# Fitting a nanobody to the PGDYG protein

How do you grip a surface that is greasy in some places and charged in others? This site on the PGDYG protein mixes exposed hydrophobic side chains, backbone groups available for hydrogen bonding, and several acids near an arginine. A binder has to cover the greasy parts without burying polar groups unpartnered.

The target: MNYKVEVKCQAVQFDGNLVNMPNWFLDRFAVAKQNNEWLLFDDDNGESVIQLGDYVVLYPDDGLEIVPADVFATRFTAYA

The starting nanobody: QVQLVESGGGLVQAGGSLRLSCAASGSISEISQSGWYRQAPGKERELVAAILSGGRTNYADSVKGRFTISRDNAKNTVYLQMNSLKPEDTAVYYCNFIVRREDPYGSYQNDYWGKGTPVTVSS

All structures and changes in binding here are predicted, and none has been measured. Each mutant of the nanobody is compared with the reference, the best design up to that point. Numbering runs sequentially along each chain, without an antibody scheme.

## The CDRs and the helical patches

True or false: Leu52Phe/Arg100Tyr strengthens predicted binding. False; it gets weaker. In the reference, Leu52 of CDR2 rests on target Asp27 and Arg28, and Arg100 of CDR3 hydrogen-bonds to target Asn23. The mutant finds no reliable binding pose, and either new ring could be responsible.

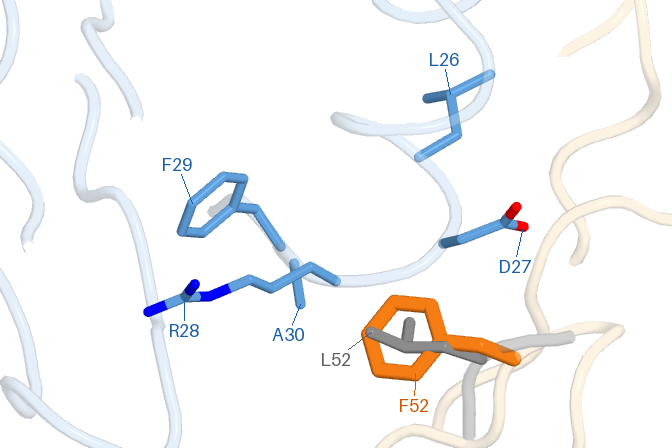
Leu52Phe near target Asp27 and Arg28, with the old side chain gray, the new one orange and the target's residues blue. Each close-up shows one of several predicted models, with close polar atoms joined by dashes; the text follows the consensus of the predictions, so the two can differ.

Might Tyr59Phe be expected to bind more poorly? No; binding should be similar. This CDR2 residue only grazes target Phe41, with or without its hydroxyl, which therefore seems to contribute little. The starting design remains the reference.

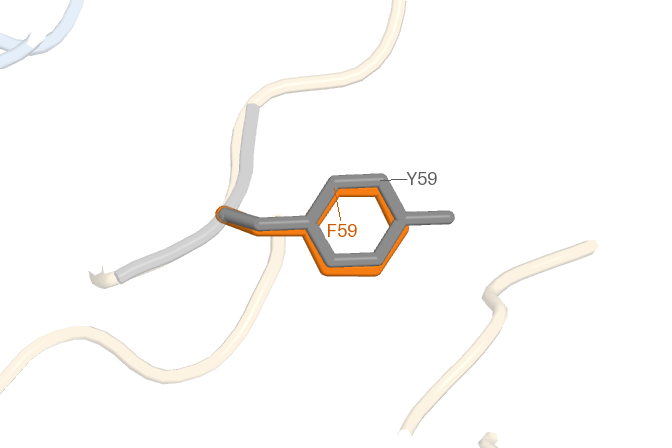
Tyr59Phe, with no target residue close enough to be drawn.

Does Ser32Arg/Tyr59Phe/Ile98Val loosen the modelled hold? No, the hold is about the same. In CDR1, Arg32 keeps serine's contact with target Leu26 and adds a salt bridge to Asp27. In CDR3, Val98 touches target Leu26 as well as Leu18, while Phe59 stays peripheral. But Arg100 stops packing on target Asn23, so gains and losses may cancel. None of these mutations is kept.

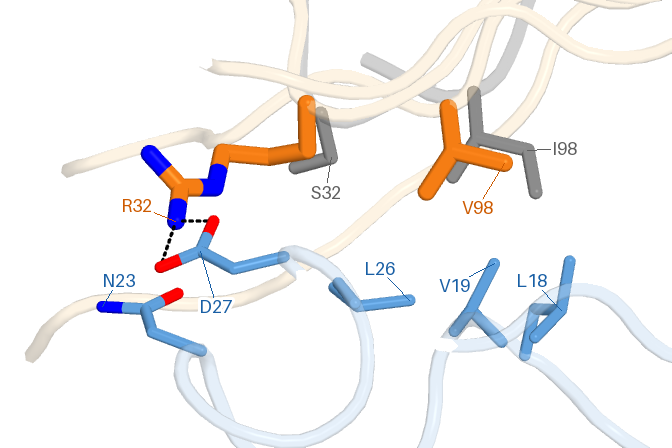
Ser32Arg and Ile98Val among target Leu18, Asn23, Leu26 and Asp27.

Is Ile31Val/Gln109Glu/Asn110Asp a gain in predicted affinity? Yes, it improves, and this becomes the reference. Gln109 of CDR3 only brushed target Val19, whereas Glu109 packs on Leu18 and Val19 and hydrogen-bonds to their backbone. Exposed amides near the start of a helix are natural partners for a carboxylate. The binder's Gln33 also trades backbone bonds with target Leu26 and Phe29 for one with Val31. Positions 31 and 110 make no lasting contact, so Glu109 is the likeliest contributor, though it is not tested alone.

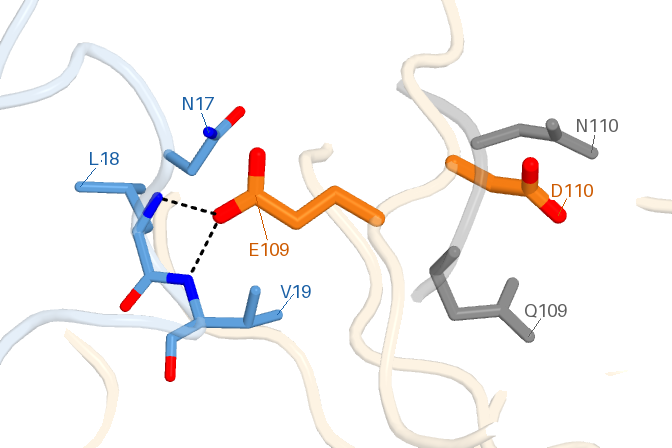
Gln109Glu and Asn110Asp near target Asn17, Leu18 and Val19, with the old binder laid onto the new pose.

What is the verdict on Gln33Met/Tyr59Leu/Glu109Gly? Strongly detrimental, by prediction, with no dependable pose. Tyr59 was marginal, but Gln33 bonded to the backbone of target Val31, and Glu109 to that of Leu18 and Val19. Methionine and glycine lack the polar side chains for this, so two anchors probably go at once.

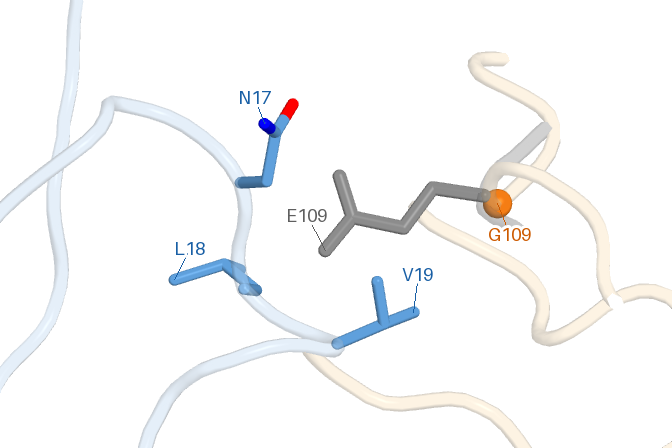
Glu109Gly near target Asn17, Leu18 and Val19, laid onto the reference pose.

## CDR2 and the loops around it

How does Asn58Thr/Arg100Leu fare against the reference? It is predicted to fare better, and both mutations carry forward. In CDR2, Asn58 bonded to the backbone of target Ala30 and packed on Phe41; Thr58 packs on Phe41 and Asp42. Arg100 lay against target Val19, whereas Leu100 settles on Leu18 and Leu26, a plausible match of hydrophobic surfaces. The gain comes even though Glu109 lets go of target Val19.

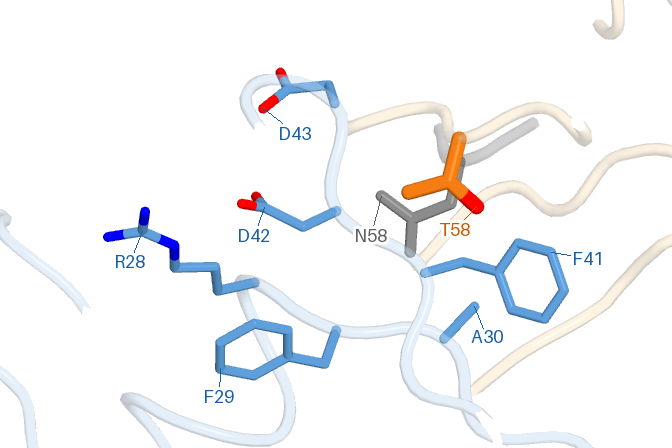
Asn58Thr among target Ala30, Phe41, Asp42 and Asp43.

True or false: Leu52Tyr strengthens predicted binding. False; it gets much weaker, and no credible pose emerges. Leu52 lay against target Arg28, Phe29 and Ala30, where a long, rigid ring may simply not fit. That would also agree with the earlier mutant containing Phe52.

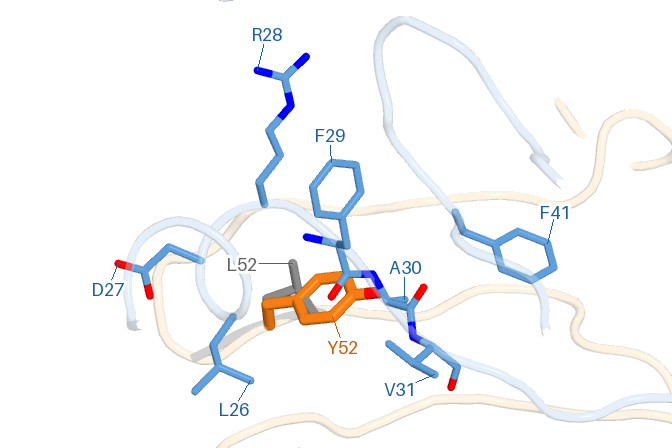
Leu52Tyr near target Arg28, Phe29 and Ala30, laid onto the reference pose.

Might Leu100Arg be expected to bind more poorly? Yes, far more poorly. Restoring arginine replaces leucine's packing on target Leu18 and Leu26 with a charged group, and the complex no longer models reliably. Earlier designs tolerated arginine, but alongside Thr58 the leucine clearly matters, probably because it suits this greasy patch.

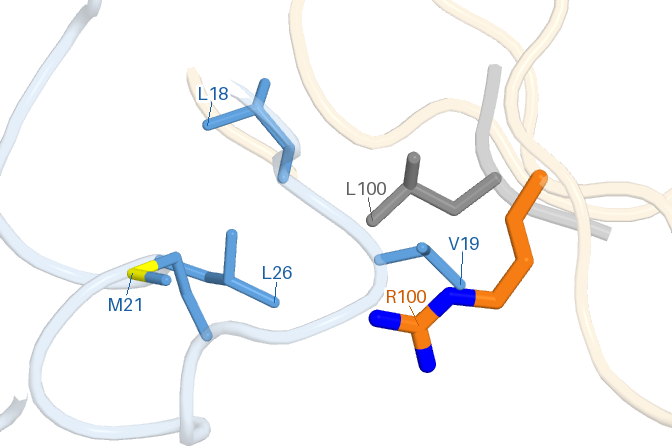
Leu100Arg beside target Leu18, Val19, Met21 and Leu26.

Does Leu52Met loosen the modelled hold? No, the hold becomes firmer, giving a new reference. Where leucine covered target Arg28, Phe29 and Ala30, methionine lies on Asp27 and Arg28. Thr58 gains hydrogen bonds to the backbone of target Asp42 and Asp43, although Gln33 loses its bond to Val31 and the framework loses contact with Ala32. Perhaps a flexible, unbranched side chain lets CDR2 seat more comfortably.

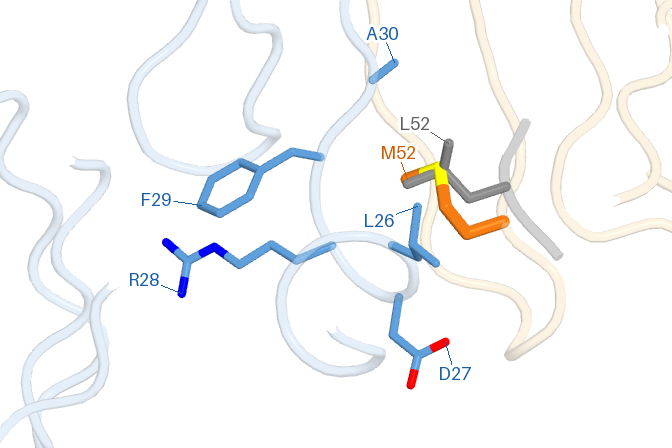
Leu52Met against target Asp27, Arg28, Phe29 and Ala30.

Is Ala50Val/Met52Lys/Tyr108Trp a gain in predicted affinity? No, it is a large loss, with no trustworthy pose. Ala50 hardly reached target Ala30, and Tyr108 hardly reached Val19. Lysine puts a positive charge where Met52 packed on target Arg28, which makes it a suspect, but the two bulkier replacements could also cause crowding.

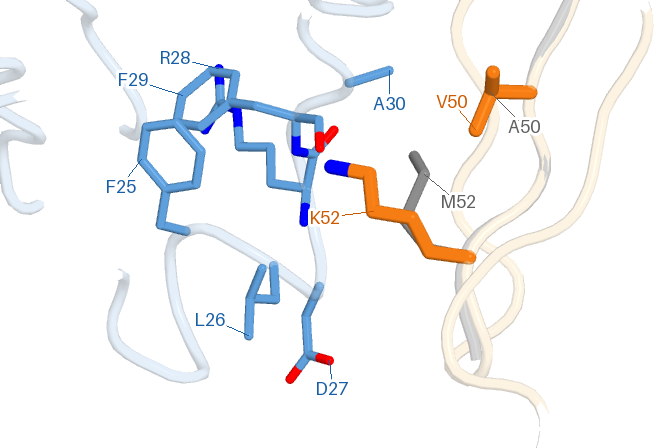
Met52Lys and Ala50Val near target Asp27, Arg28 and Ala30, laid onto the reference pose.

And the verdict on Arg56Pro? Severely detrimental in the model, which cannot place the binder with confidence. Arg56 of CDR2 packed against target Arg28 despite their like charges, with target Asp44 nearby. Proline removes that long, charged side chain and constrains the backbone, and either effect could unsettle the loop.

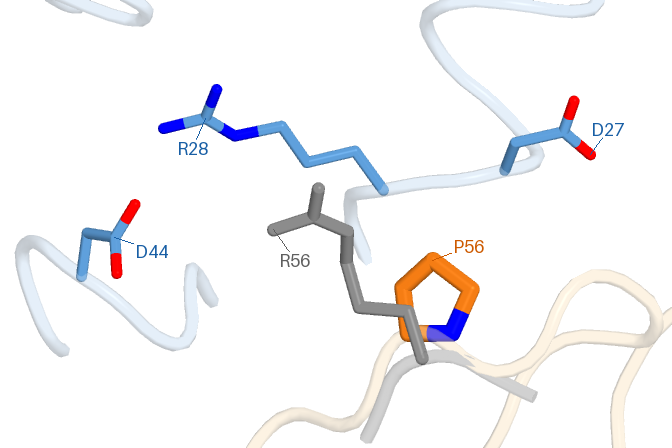
Arg56Pro near target Asp27, Arg28 and Asp44, laid onto the reference pose.

How does Met52Gly/Thr57Asp/Thr58Glu compare with the reference? It is predicted to fare far worse, without a convincing pose. Glycine removes Met52's packing on target Asp27 and Arg28. Thr57 skimmed target Asp43, and Thr58 bonded to the backbone of Asp42 and Asp43, so two acids now arrive beside an acidic loop. Lost packing and repulsion may both contribute.

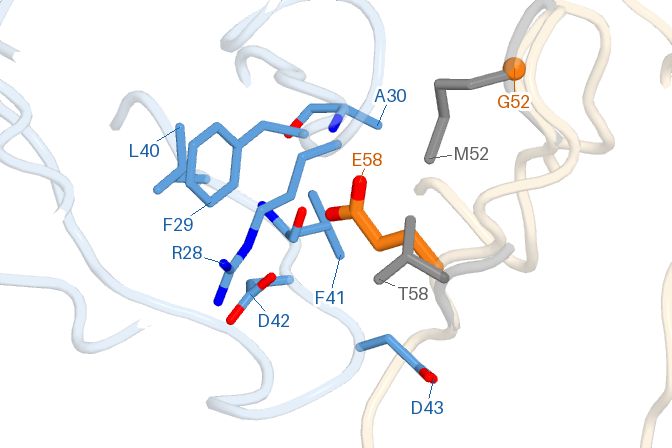
Thr58Glu and Met52Gly near target Arg28, Phe41, Asp42 and Asp43, laid onto the reference pose.

True or false: Ser53Arg/Tyr108Glu strengthens predicted binding. False; it gets much weaker. Ser53 of CDR2 made only glancing contact with target Asp27, while Arg53 forms a salt bridge there, hydrogen-bonds to Asn23 and packs on Leu26. Position 108 stays at the fringe of target Val19. The contacts do not explain the loss, a reminder that more contacts need not make a better design.

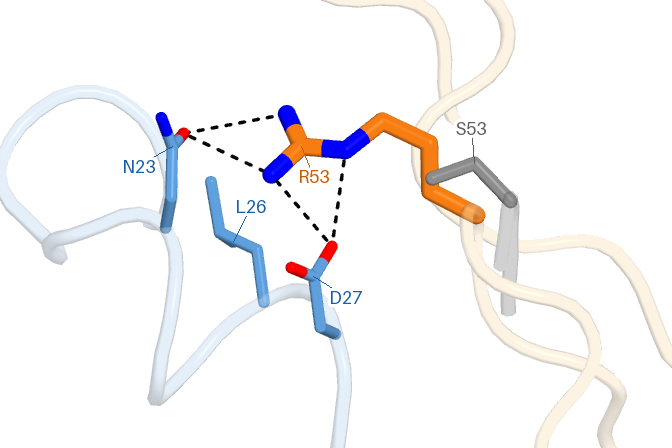
Ser53Arg beside target Asn23, Leu26 and Asp27.

## The leucine patch, the strands and the acidic loop

Might Leu100Met/Ser107Tyr/Glu109Gly be expected to bind more poorly? Yes, much more poorly, and no clear pose is found. Leu100 packed on target Leu18 and Leu26, Ser107 on Val19, and Glu109 on Leu18. Changing all three plausibly spoils the fit of CDR3 to this patch, though we cannot single one out.

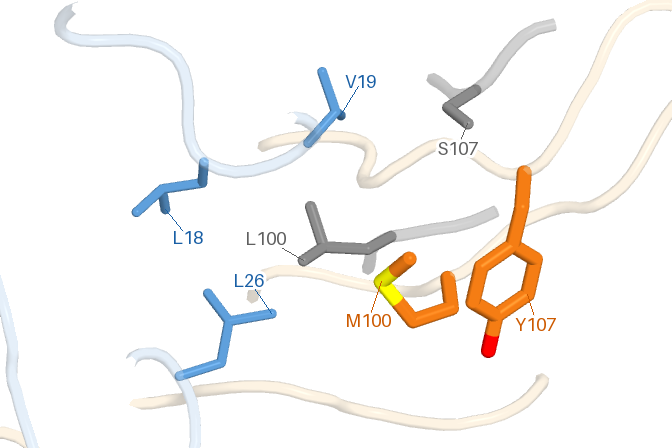
Leu100Met and Ser107Tyr near target Leu18, Val19 and Leu26, laid onto the reference pose.

Does Thr58Tyr loosen the modelled hold? Yes, greatly. Tyrosine still packs on target Phe41 and Asp42, and even reaches Gly46, but threonine's bonds to the backbone of Asp42 and Asp43 are gone. Framework residues Glu44, Leu47 and Asp61 lose hydrogen bonds to target Asn35, Gln34 and Glu47, and new contacts elsewhere do not compensate. The ring seems to displace the binder from the acidic loop.

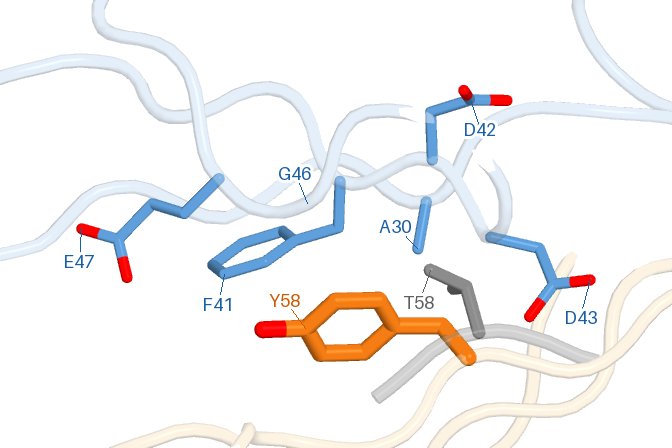
Thr58Tyr near target Phe41, Asp42, Asp43 and Gly46.

Is Ser32Leu/Gly54Gln/Thr58Asn a gain in predicted affinity? Yes, and it becomes the reference. Ser32 and Gly54 had no regular partners; now Leu32 packs on target Leu18 and Val19, and Gln54 on Asp27. The restored Asn58 links the backbones of target Arg28 and Asp43 while packing on Ala30, Phe41 and Asp42. Gln33 regains its bond to target Val31, although Leu100 leaves Leu18 and Leu26. CDR1 appears to take over some hydrophobic coverage, but the credit belongs to the three mutations together.

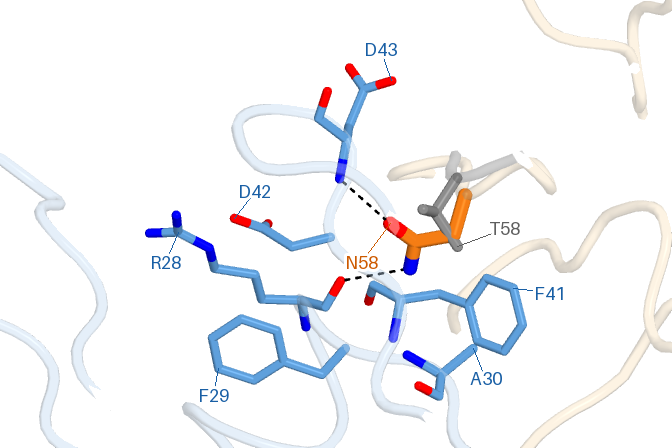
Thr58Asn among target Arg28, Ala30, Phe41, Asp42 and Asp43.

What is the verdict on Leu32Ile/Tyr108Phe? Neutral, by prediction, so the reference stands. Ile32 only skims target Leu18 and Leu26, giving up leucine's packing, and position 108 remains peripheral. Gln33 loses contacts too. In exchange, the binder's Lys64 forms a salt bridge with target Asp43 and Ser107 packs on Val19, which may balance the losses.

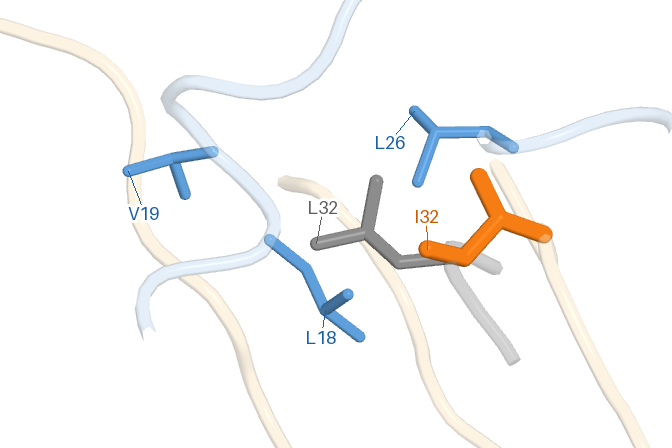
Leu32Ile beside target Leu18, Val19 and Leu26.

How does Gln33Leu fare against the reference? Far worse, the model suggests, with no dependable pose. Gln33 packed on target Leu18 and Ala30 and hydrogen-bonded to the backbone of Val31. Leucine could supply packing but not that bond. As with the mutant containing Met33, a nonpolar side chain may leave the target's strand without a partner.

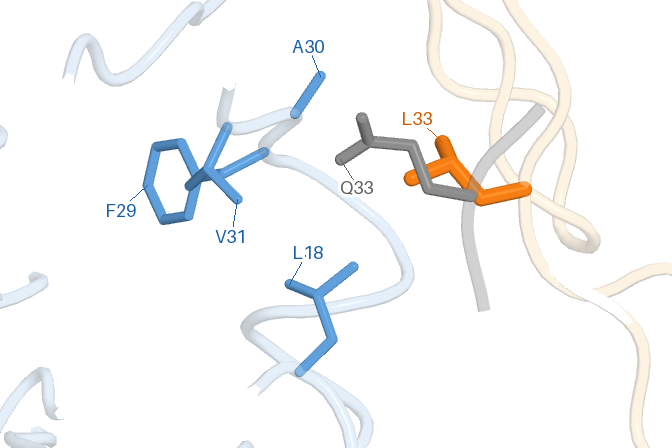
Gln33Leu near target Leu18, Ala30 and Val31, laid onto the reference pose.

True or false: Gln33Asn/Arg56Asn/Asn58Met strengthens predicted binding. False; it gets weaker, and the binder shifts. Asn33 keeps the bond to target Val31 but loses glutamine's packing. Asn56 bonds to the backbone of target Leu26 and Phe29, giving up arginine's salt bridges to Asp42 and Asp44. Met58 packs on target Ala30, Val31, Leu39 and Phe41 but makes none of asparagine's backbone bonds. Releasing the acidic loop at both positions is a plausible cause.

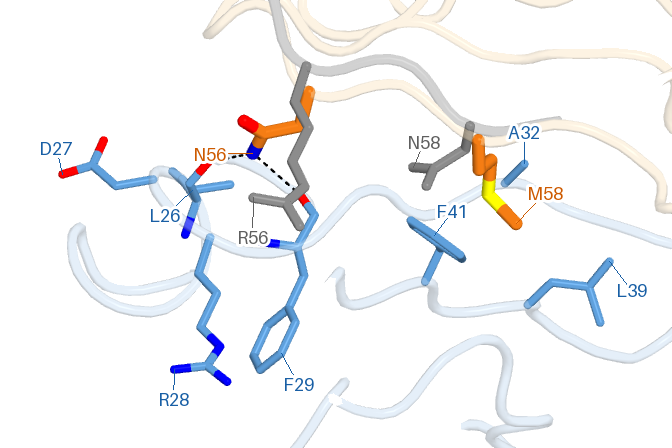
Asn58Met and Arg56Asn near target Leu26, Phe29, Leu39 and Phe41, with the old binder laid onto the new pose.

## What this target asks of a binder

The best design carries Ile31Val/Ser32Leu/Leu52Met/Gly54Gln/Arg100Leu/Gln109Glu/Asn110Asp. It is predicted to bind far better than the start, with a confidently modelled interface.

Its sequence: QVQLVESGGGLVQAGGSLRLSCAASGSISEVLQSGWYRQAPGKERELVAAIMSQGRTNYADSVKGRFTISRDNAKNTVYLQMNSLKPEDTAVYYCNFIVLREDPYGSYEDDYWGKGTPVTVSS

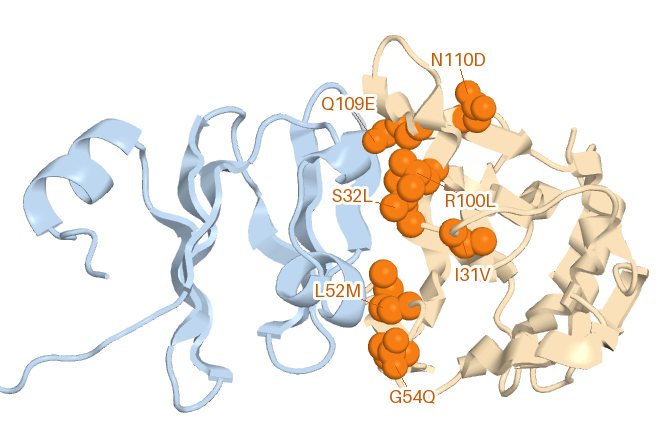
The whole final complex, target pale blue and binder pale orange, with side chains that differ from the start as orange spheres.

The predictions favor hydrophobic cover for target Leu18 and Val19, supplied here by Leu32, Ile98 and Leu100, with framework Tyr37 and Leu47 on target Ala32 and Leu47 also on Phe41. At binder position 52 they favor a flexible, nonpolar chain, with methionine ahead of leucine, lying along target Asp27 to Ala30.

They also favor polar side chains that meet the target's backbone: Gln33 at Val31, Glu109 at Leu18 and Val19, and a small asparagine or threonine at position 58 beside Asp43. The binder's Arg56 offers the acidic loop a complementary charge.

The clearest things to avoid, each tested alone, are tyrosine at binder position 52 or 58, leucine at 33, proline at 56, and arginine at 100 once the interface has settled around leucine. Acids facing the acidic loop are suspect too, though tested only in combination. An added salt bridge is no guarantee of progress: the models mostly prefer well-fitted packing with the backbone hydrogen bonds kept in place.